Student: This nanobody covers a largely helical surface, a mix of hydrophobic and charged side chains, on a winged helix DNA-binding domain-containing protein from Candidatus Marsarchaeota group 2.

The target is: MSERVKIRLYILLTLYVYRELSFMGIYKILNGRFKLTKGRLDYHLKQLCQEGLLTYRKSFPFLDGSRVKYRITQKGIDEITEIRNMIEVHIGDFDNEH

The starting binder is: EVQLAESGGGLVEPGGSLRLSCAASGRISIILLMGWGRQAPGKQRELVATIFIFGATYYVDSVKGRFTISRDNAKNTVYLQMNSLKPEDTAVYYCNALALLASGTLEESWGQGTQVTVSS

Predicted starting complex, target first:
């Protein structure tokens, strides 16, 4: 399973469990695992939104700023179940390496 | 379909330690993540620690450095080692799991909860 697929899966799982997170919220969860730059995370989030797997909203700003909050869509949830074969193969490969 | 069996709660003095465990069972294909939430009286439930399918962990800031989540994949069991406990850690602690079932369905499950009380 490619690093791209792992990063996408972790984003979907994270938003499924935490419901709604800012860019920095997602970054804090993923950064230690993947050595992910903010630019690379931004690219993945934009791609997932373009594919309809995530959605976003602007939170109500206390000042004249907008903050983006991300959520998983139903299509994103379905994607988790559709890649279960790839998840199972990766677990098998990991076990064989040990 | 997924059953979560929690244990390890109790009464402890400030600065003490507890270890919670939770075993997952049922017709599970893959456990995608496991974790712990807690709910104090009059407050909303909050997730405090999560361990993901490939080993990544996350902690809420209030427990970082004091709590450690770990798992035993052979037993589908997650543990929460809670050190340096404070009165504000007092809550019911709930095990949480997100799993792909053998049926192919994605299911999020919560345990029944175990009480943790930190008081002198």
């Amino acid at each position: 399973m490619s690093e791209r697929v792992k990063i996408r899966l972790y984003i979907l799982l994270t938003l499924y469990v935490y419901r709604e997170l800012s860019f920095m919220g997602i970054y804090k969860i993923l950064n230690g695992r993947f050595k992910l730059t903010k630019g690379r995370l931004d690219y993945h989030l934009k791609q997932l939104c373009q594919e309809g797997l995530l959605t976003y909203r602007k939170s109500f700003p206390f000042l004249d700023g907008s903050r983006v909050k991300y959520r998983i869509t139903q299509k994103g949830i379905d994607e988790i179940t559709e890649i279960r074969n790839m998840i199972e193969v990766h677990i098998g490969d990991f076990d064989n390496e040990h | 379909e997924v059953q979560l069996a929690e244990s390890g709660g109790g009464l402890v003095e400030p600065g003490g330690s507890l270890r919670l465990s939770c075993a997952a069972s049922g017709r599970i294909s893959i456990i995608l993540l496991m974790g712990w939430g807690r709910q104090a009286p009059g407050k909303q439930r909050e997730l405090v620690a999560t361990i993901f399918i490939f080993g990544a962990t996350y902690y809420v800031d209030s427990v970082k450095g004091r709590f450690t989540i770990s798992r035993d994949n052979a037993k589908n069991t997650v543990y929460l080692q809670m050190n340096s406990l404070k009165p504000e850690d007092t809550a019911v602690y709930y095990c949480n799991a997100l799993a792909l079932l053998a049926s192919g369905t994605l299911e999020e499950s919560w345990g029944q909860g175990t009480q943790v009380t930190v008081s002198s």

Tutor: Numbering is sequential along each chain, with no antibody scheme. Every structure and change in binding here is computed, not measured.

Student: Do threonine in place of Leu32 and valine in place of Tyr58 make the binder less effective?

Tutor: Yes, far less, the model predicts. Leu32 in CDR1 rests on the target's Leu13 and Ile87, and Tyr58 in CDR2 on its Tyr18 and Ile29. The smaller replacements may leave these surfaces uncovered, but no reliable complex emerges, and either could be responsible.

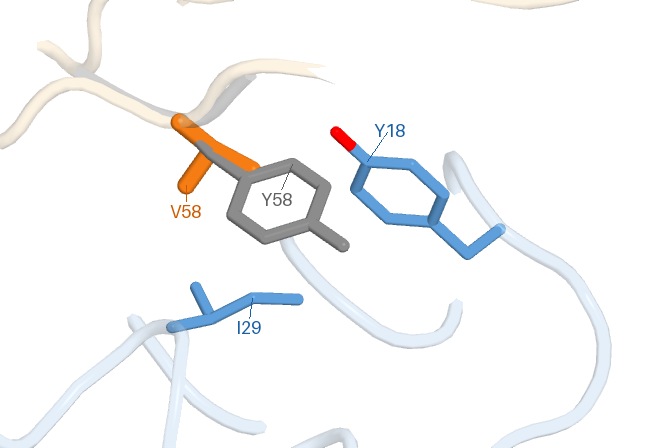
Valine (orange) in place of Tyr58 (gray), with the target's Tyr18 and Ile29 (blue). Each close-up shows one of several predicted models, with close polar atoms joined by dashes; the text follows the consensus of the predictions, so the two can differ.

Student: Could asparagine in place of Gly104 and phenylalanine in place of Glu108, both in CDR3, cost some grip?

Tutor: No, the predicted grip tightens. Where glycine hardly reaches the target, Asn104 hydrogen-bonds to its Arg84, as do the binder's Ser29 and Leu101 backbone. Phe108 trades glutamate's contact with the target's Tyr16 and salt bridge to Arg19 for hydrophobic packing on Val17. This variant becomes the current lead.

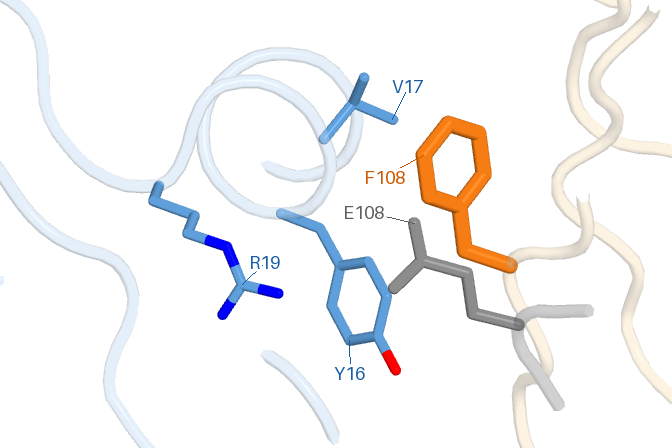
Phenylalanine in place of Glu108, with the target's Tyr16, Val17 and Arg19.

Student: How would you classify binding with valine in place of Ile53, in CDR2, and arginine in place of Ala102, in CDR3?

Tutor: As increased, by prediction, so both carry forward. Ile53 only grazes the target's Tyr10 and Ile87, whereas valine settles on Ile91, and the binder's Phe54 gains Ile87 and Ile91. Arg102, like alanine, merely brushes the target's Arg84. The visible change is around CDR2, though this pairing cannot apportion credit.

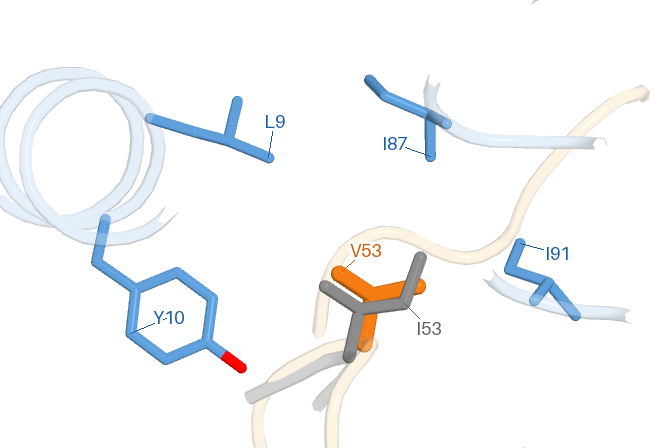
Valine in place of Ile53, with the target's Tyr10, Ile87 and Ile91.

Student: Does lysine in place of Tyr58 render the binder less effective?

Tutor: Yes, the predicted loss is large, with no dependable placement on the target. In the current lead, the ring lies against the target's Lys28 and Ile29. Lysine probably covers them poorly, and it brings a positive charge near another.

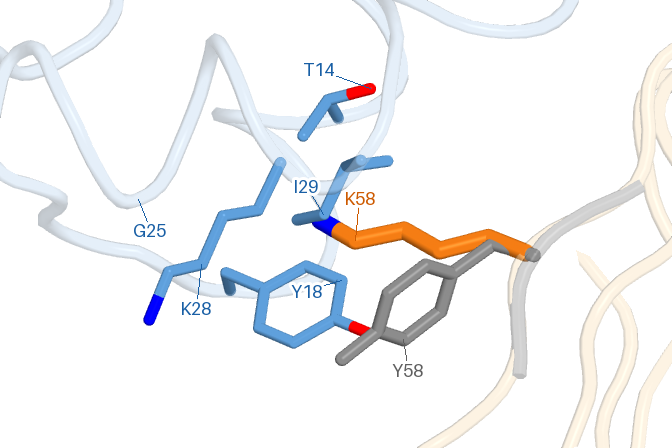
Lysine in place of Tyr58, overlaid on the earlier pose, with the target's Tyr18, Lys28 and Ile29.

Student: Could tyrosine in place of Phe52, in CDR2, and glutamate in place of Leu98, in CDR3, loosen the grip?

Tutor: Yes, the modelled grip loosens. Tyr52 keeps the target's Tyr10 and Leu13 and hydrogen-bonds to Thr14, but leaves Ile29. Glu98 lies on the target's Tyr16 and Val17, as leucine does, and also on Leu13. Burying a charge on that greasy patch may cost more than the hydrogen bond repays.

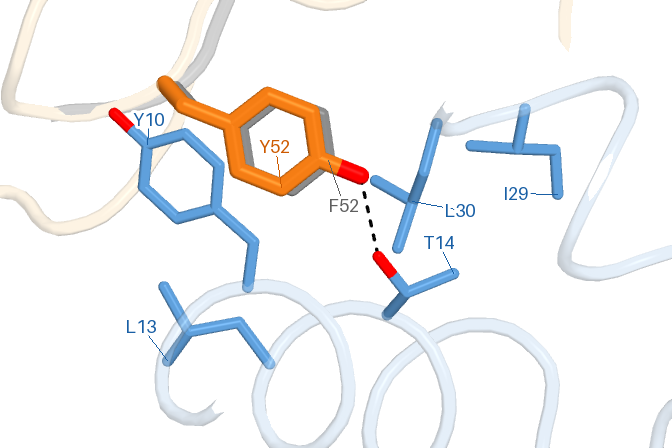
Tyrosine in place of Phe52, with the target's Tyr10, Leu13, Thr14 and Ile29.

Student: Classify the effect of tryptophan in place of Val53 and glutamine in place of Phe54.

Tutor: Sharply decreased binding is predicted, and the arrangement becomes uncertain. Val53 sits on the target's Ile91, while Phe54 nestles among Met1, Lys6, Tyr10, Ile87, His90 and Ile91. Tryptophan may crowd this spot, and polar glutamine seems a poor substitute for the ring.

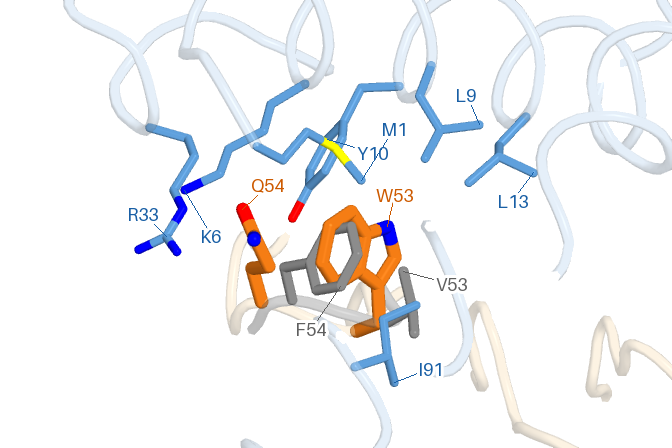
Tryptophan in place of Val53 and glutamine in place of Phe54, with the target's Met1, Lys6, Tyr10 and Ile91.

Student: Is the binder less effective with isoleucine in place of Val53?

Tutor: Yes, the prediction is weaker binding. Both side chains touch the target's Ile91, but with isoleucine the binder's Phe54 loses the target's Lys6 and Ile87. The extra carbon seems to unsettle its neighbour, which suggests valine contributes to the earlier gain.

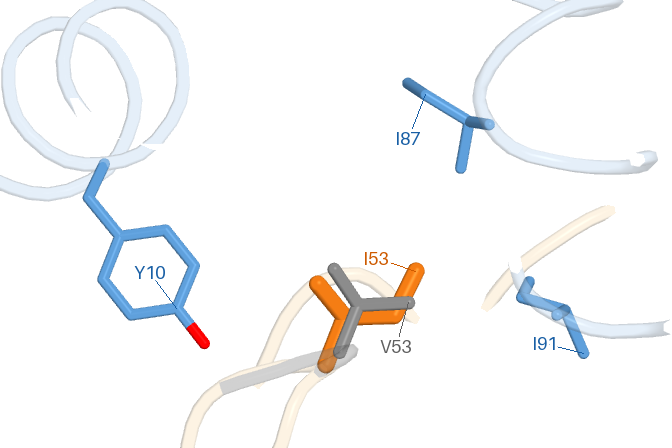
Isoleucine in place of Val53, with the target's Tyr10, Ile87 and Ile91.

Student: Could glycine in place of Phe54 and valine in place of Leu98 cost some grip?

Tutor: Yes, the computed grip slackens. Glycine gives up the ring's broad packing and only skims the target's Tyr10, Phe94 and Glu97. The shorter Val98 keeps the target's Tyr16 but misses Val17. The binder's Val53 picks up the backbone hydrogen bond to Tyr10 and a contact with Phe94, apparently too little compensation.

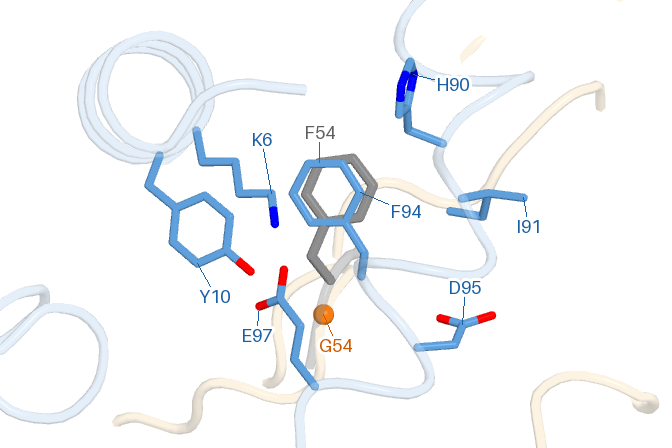
Glycine in place of Phe54, with the target's Tyr10, His90, Ile91 and Phe94.

Student: Where do you class glycine in place of Leu32 together with leucine in place of Tyr58?

Tutor: Predicted binding is greatly decreased, with no trustworthy complex. Glycine offers no side chain to the target's Leu13 and Ile87, and leucine lacks the flat ring that lies on its Lys28 and Ile29. Either loss could matter.

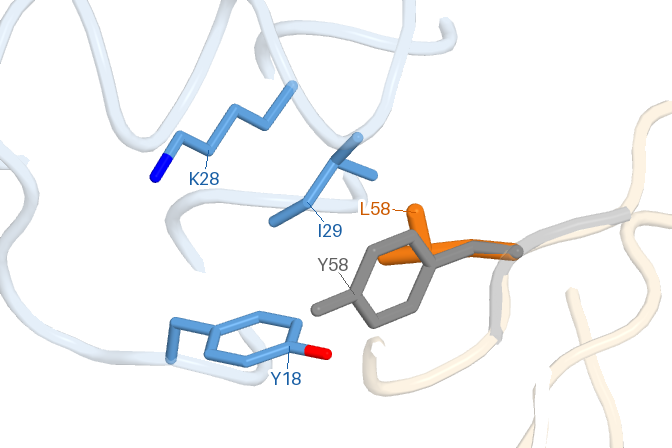
Leucine in place of Tyr58, overlaid on the earlier pose, with the target's Tyr18, Lys28 and Ile29.

Student: Does tryptophan in place of Asn104 make the binder less effective?

Tutor: Yes, much less in the model. Tryptophan leans on the target's Thr81 and Arg84 but forfeits asparagine's hydrogen bond to Arg84. This site seems to prefer a compact hydrogen-bond acceptor to bulk.

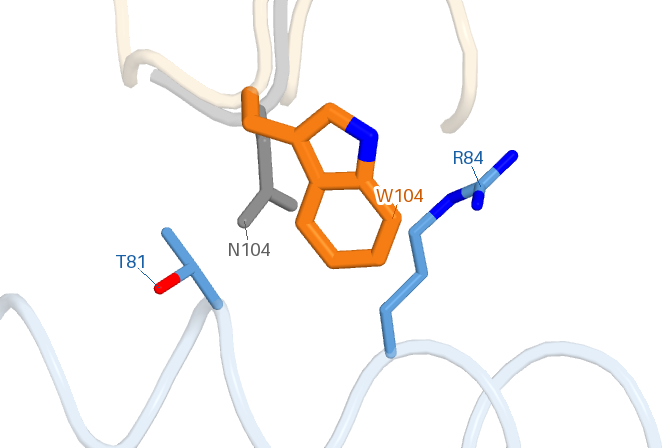
Tryptophan in place of Asn104, with the target's Thr81 and Arg84.

Student: Could glutamate in place of Phe108 weaken the hold?

Tutor: Yes, it is expected to weaken. The salt bridge to the target's Arg19 returns, and the packing on Val17 goes. This reversal alone supports phenylalanine, perhaps because covering a hydrophobic side chain is worth more here than an ion pair competing with water.

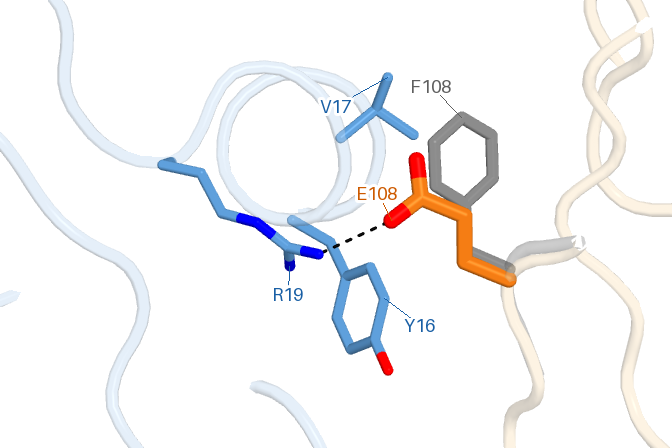
Glutamate in place of Phe108, with the target's Tyr16, Val17 and Arg19.

Student: Classify the effect of glycine in place of Leu100, in CDR3.

Tutor: Predicted binding is decreased. Leucine lies across the target's Thr81 and Arg84, whereas glycine scarcely meets Arg84. The binder's Thr105 backbone gains a hydrogen bond to that arginine, but Ser29 loses one, and Leu32 and Val53 slip off the target's Ile87 and Ile91. Leucine may therefore steady the wider interface.

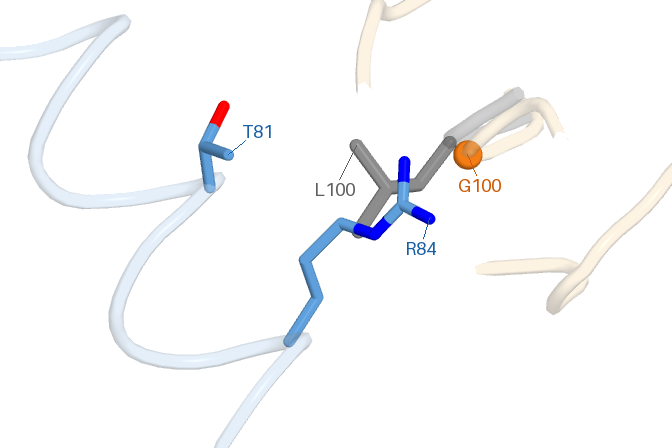
Glycine in place of Leu100, with the target's Thr81 and Arg84.

Student: Do proline in place of Ala56, in CDR2, and glycine in place of Asn104 leave the binder less effective?

Tutor: Yes, by prediction. Proline keeps alanine's contacts with the target's Tyr10 and Arg33, while the binder's backbone hydrogen bond to Tyr10 shifts from Phe54 to Val53. Glycine drops the hydrogen bond to the target's Arg84. That is the clearer loss, though proline may share the blame.

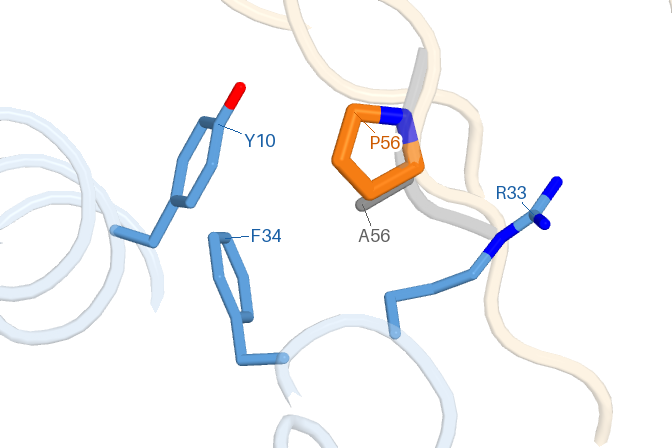
Proline in place of Ala56, with the target's Tyr10 and Arg33.

Student: Could glycine in place of Phe54 and aspartate in place of Ala56 cost some grip?

Tutor: Yes, the modelled grip loosens greatly. Asp56 adds a salt bridge to the target's Lys6 and a hydrogen bond to Tyr10, but Gly54 retains only its backbone bond to Tyr10. The binder's Ile30, Leu32 and Phe52 also lose contacts. The polar gains seem unable to replace so much packing.

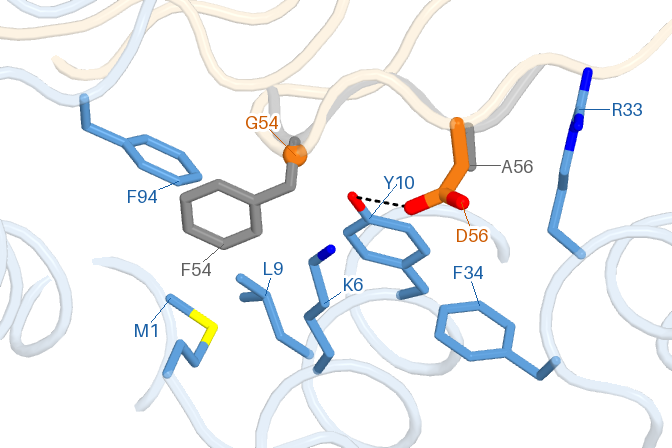
Glycine in place of Phe54 and aspartate in place of Ala56, with the target's Lys6, Tyr10 and Arg33.

Student: And how do you classify tyrosine in place of Ala56?

Tutor: Predicted binding is increased, making this the current lead. Tyrosine keeps the target's Tyr10 and Arg33, extends to Gly32, and hydrogen-bonds to the backbone of Ile29. Its length and hydroxyl apparently exploit room that alanine leaves empty. The binder's Phe52 loses Ile29, but Leu106 and Phe108 gain the target's Ile77 and Tyr16, respectively.

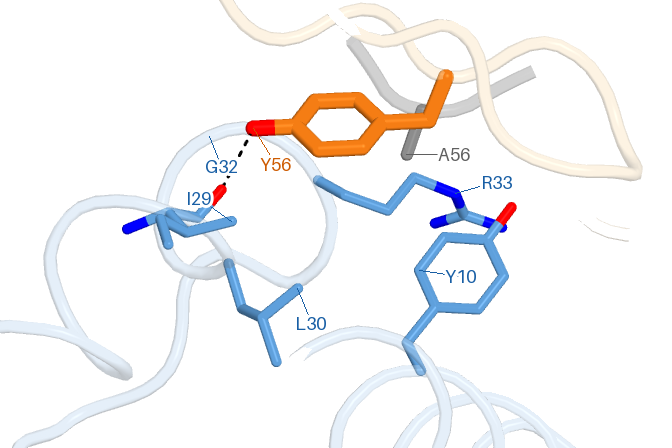
Tyrosine in place of Ala56, with the target's Tyr10, Ile29, Gly32 and Arg33.

Student: Do histidine in place of Phe52 and lysine in place of Tyr58 render the binder less effective?

Tutor: Yes, far less in the prediction, which yields no convincing complex. More polar groups replace the rings covering the target's Tyr10, Leu13 and Ile29. Lysine alone is already very damaging in an earlier lead, so histidine's share is unclear.

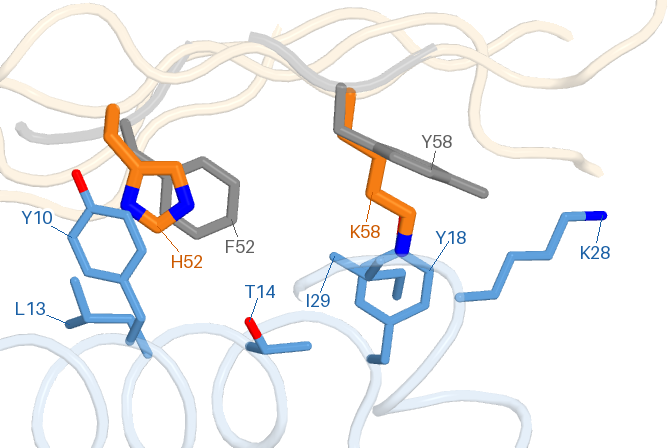
Histidine in place of Phe52 and lysine in place of Tyr58, overlaid on the earlier pose, with the target's Tyr10, Leu13, Lys28 and Ile29.

Student: Could leucine in place of Tyr58 and aspartate in place of Arg102 loosen the grip?

Tutor: Yes, the computed grip is far looser. Leucine still touches the target's Ile29, and position 102 stays marginal to its Arg84, so these contacts explain little. Elsewhere, the binder's Asp61 loses its salt bridge to the target's Lys28, Val53 its backbone bond to Tyr10, and Leu98 its contact with Val17. Tyr58 may help orient the binder, though aspartate's part is unresolved.

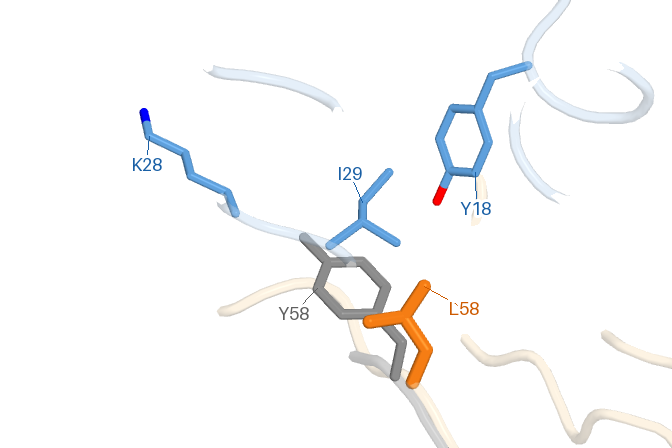
Leucine in place of Tyr58, with the target's Tyr18, Lys28 and Ile29.

Student: Which design is best overall?

Tutor: The one carrying Val53, Tyr56, Arg102, Asn104 and Phe108. It is predicted to bind far better than the start, with a confidently modelled interface.

Its sequence is: EVQLAESGGGLVEPGGSLRLSCAASGRISIILLMGWGRQAPGKQRELVATIFVFGYTYYVDSVKGRFTISRDNAKNTVYLQMNSLKPEDTAVYYCNALALLRSNTLEFSWGQGTQVTVSS

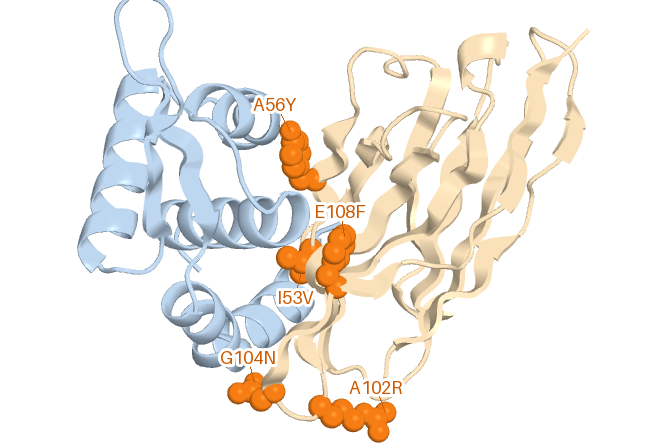
The final complex, with the target pale blue, the binder pale orange and side chains that differ from the start as orange spheres.

Student: So what does this target want from a binder?

Tutor: The predictions favor broad hydrophobic coverage with a few well-placed hydrogen bonds. In CDR2, that means compact Val53 on the target's Ile91, Phe54 among its Tyr10, Ile87 and His90, Tyr56 reaching its Ile29 backbone, and Tyr58 on Ile29's side chain. In CDR3, they favor Phe108 over the target's Tyr16 and Val17, with Leu100 and the hydrogen-bonding Asn104 at its Arg84. The binder's Leu32, Phe52 and Leu98 look worth keeping, though they are only mutated in pairs, and Arg102's value is unknown.

The predictions argue against replacing Tyr58, adding bulk at 53 or 104, stripping 54 or 100 down to glycine, and trading hydrophobic packing for a salt bridge.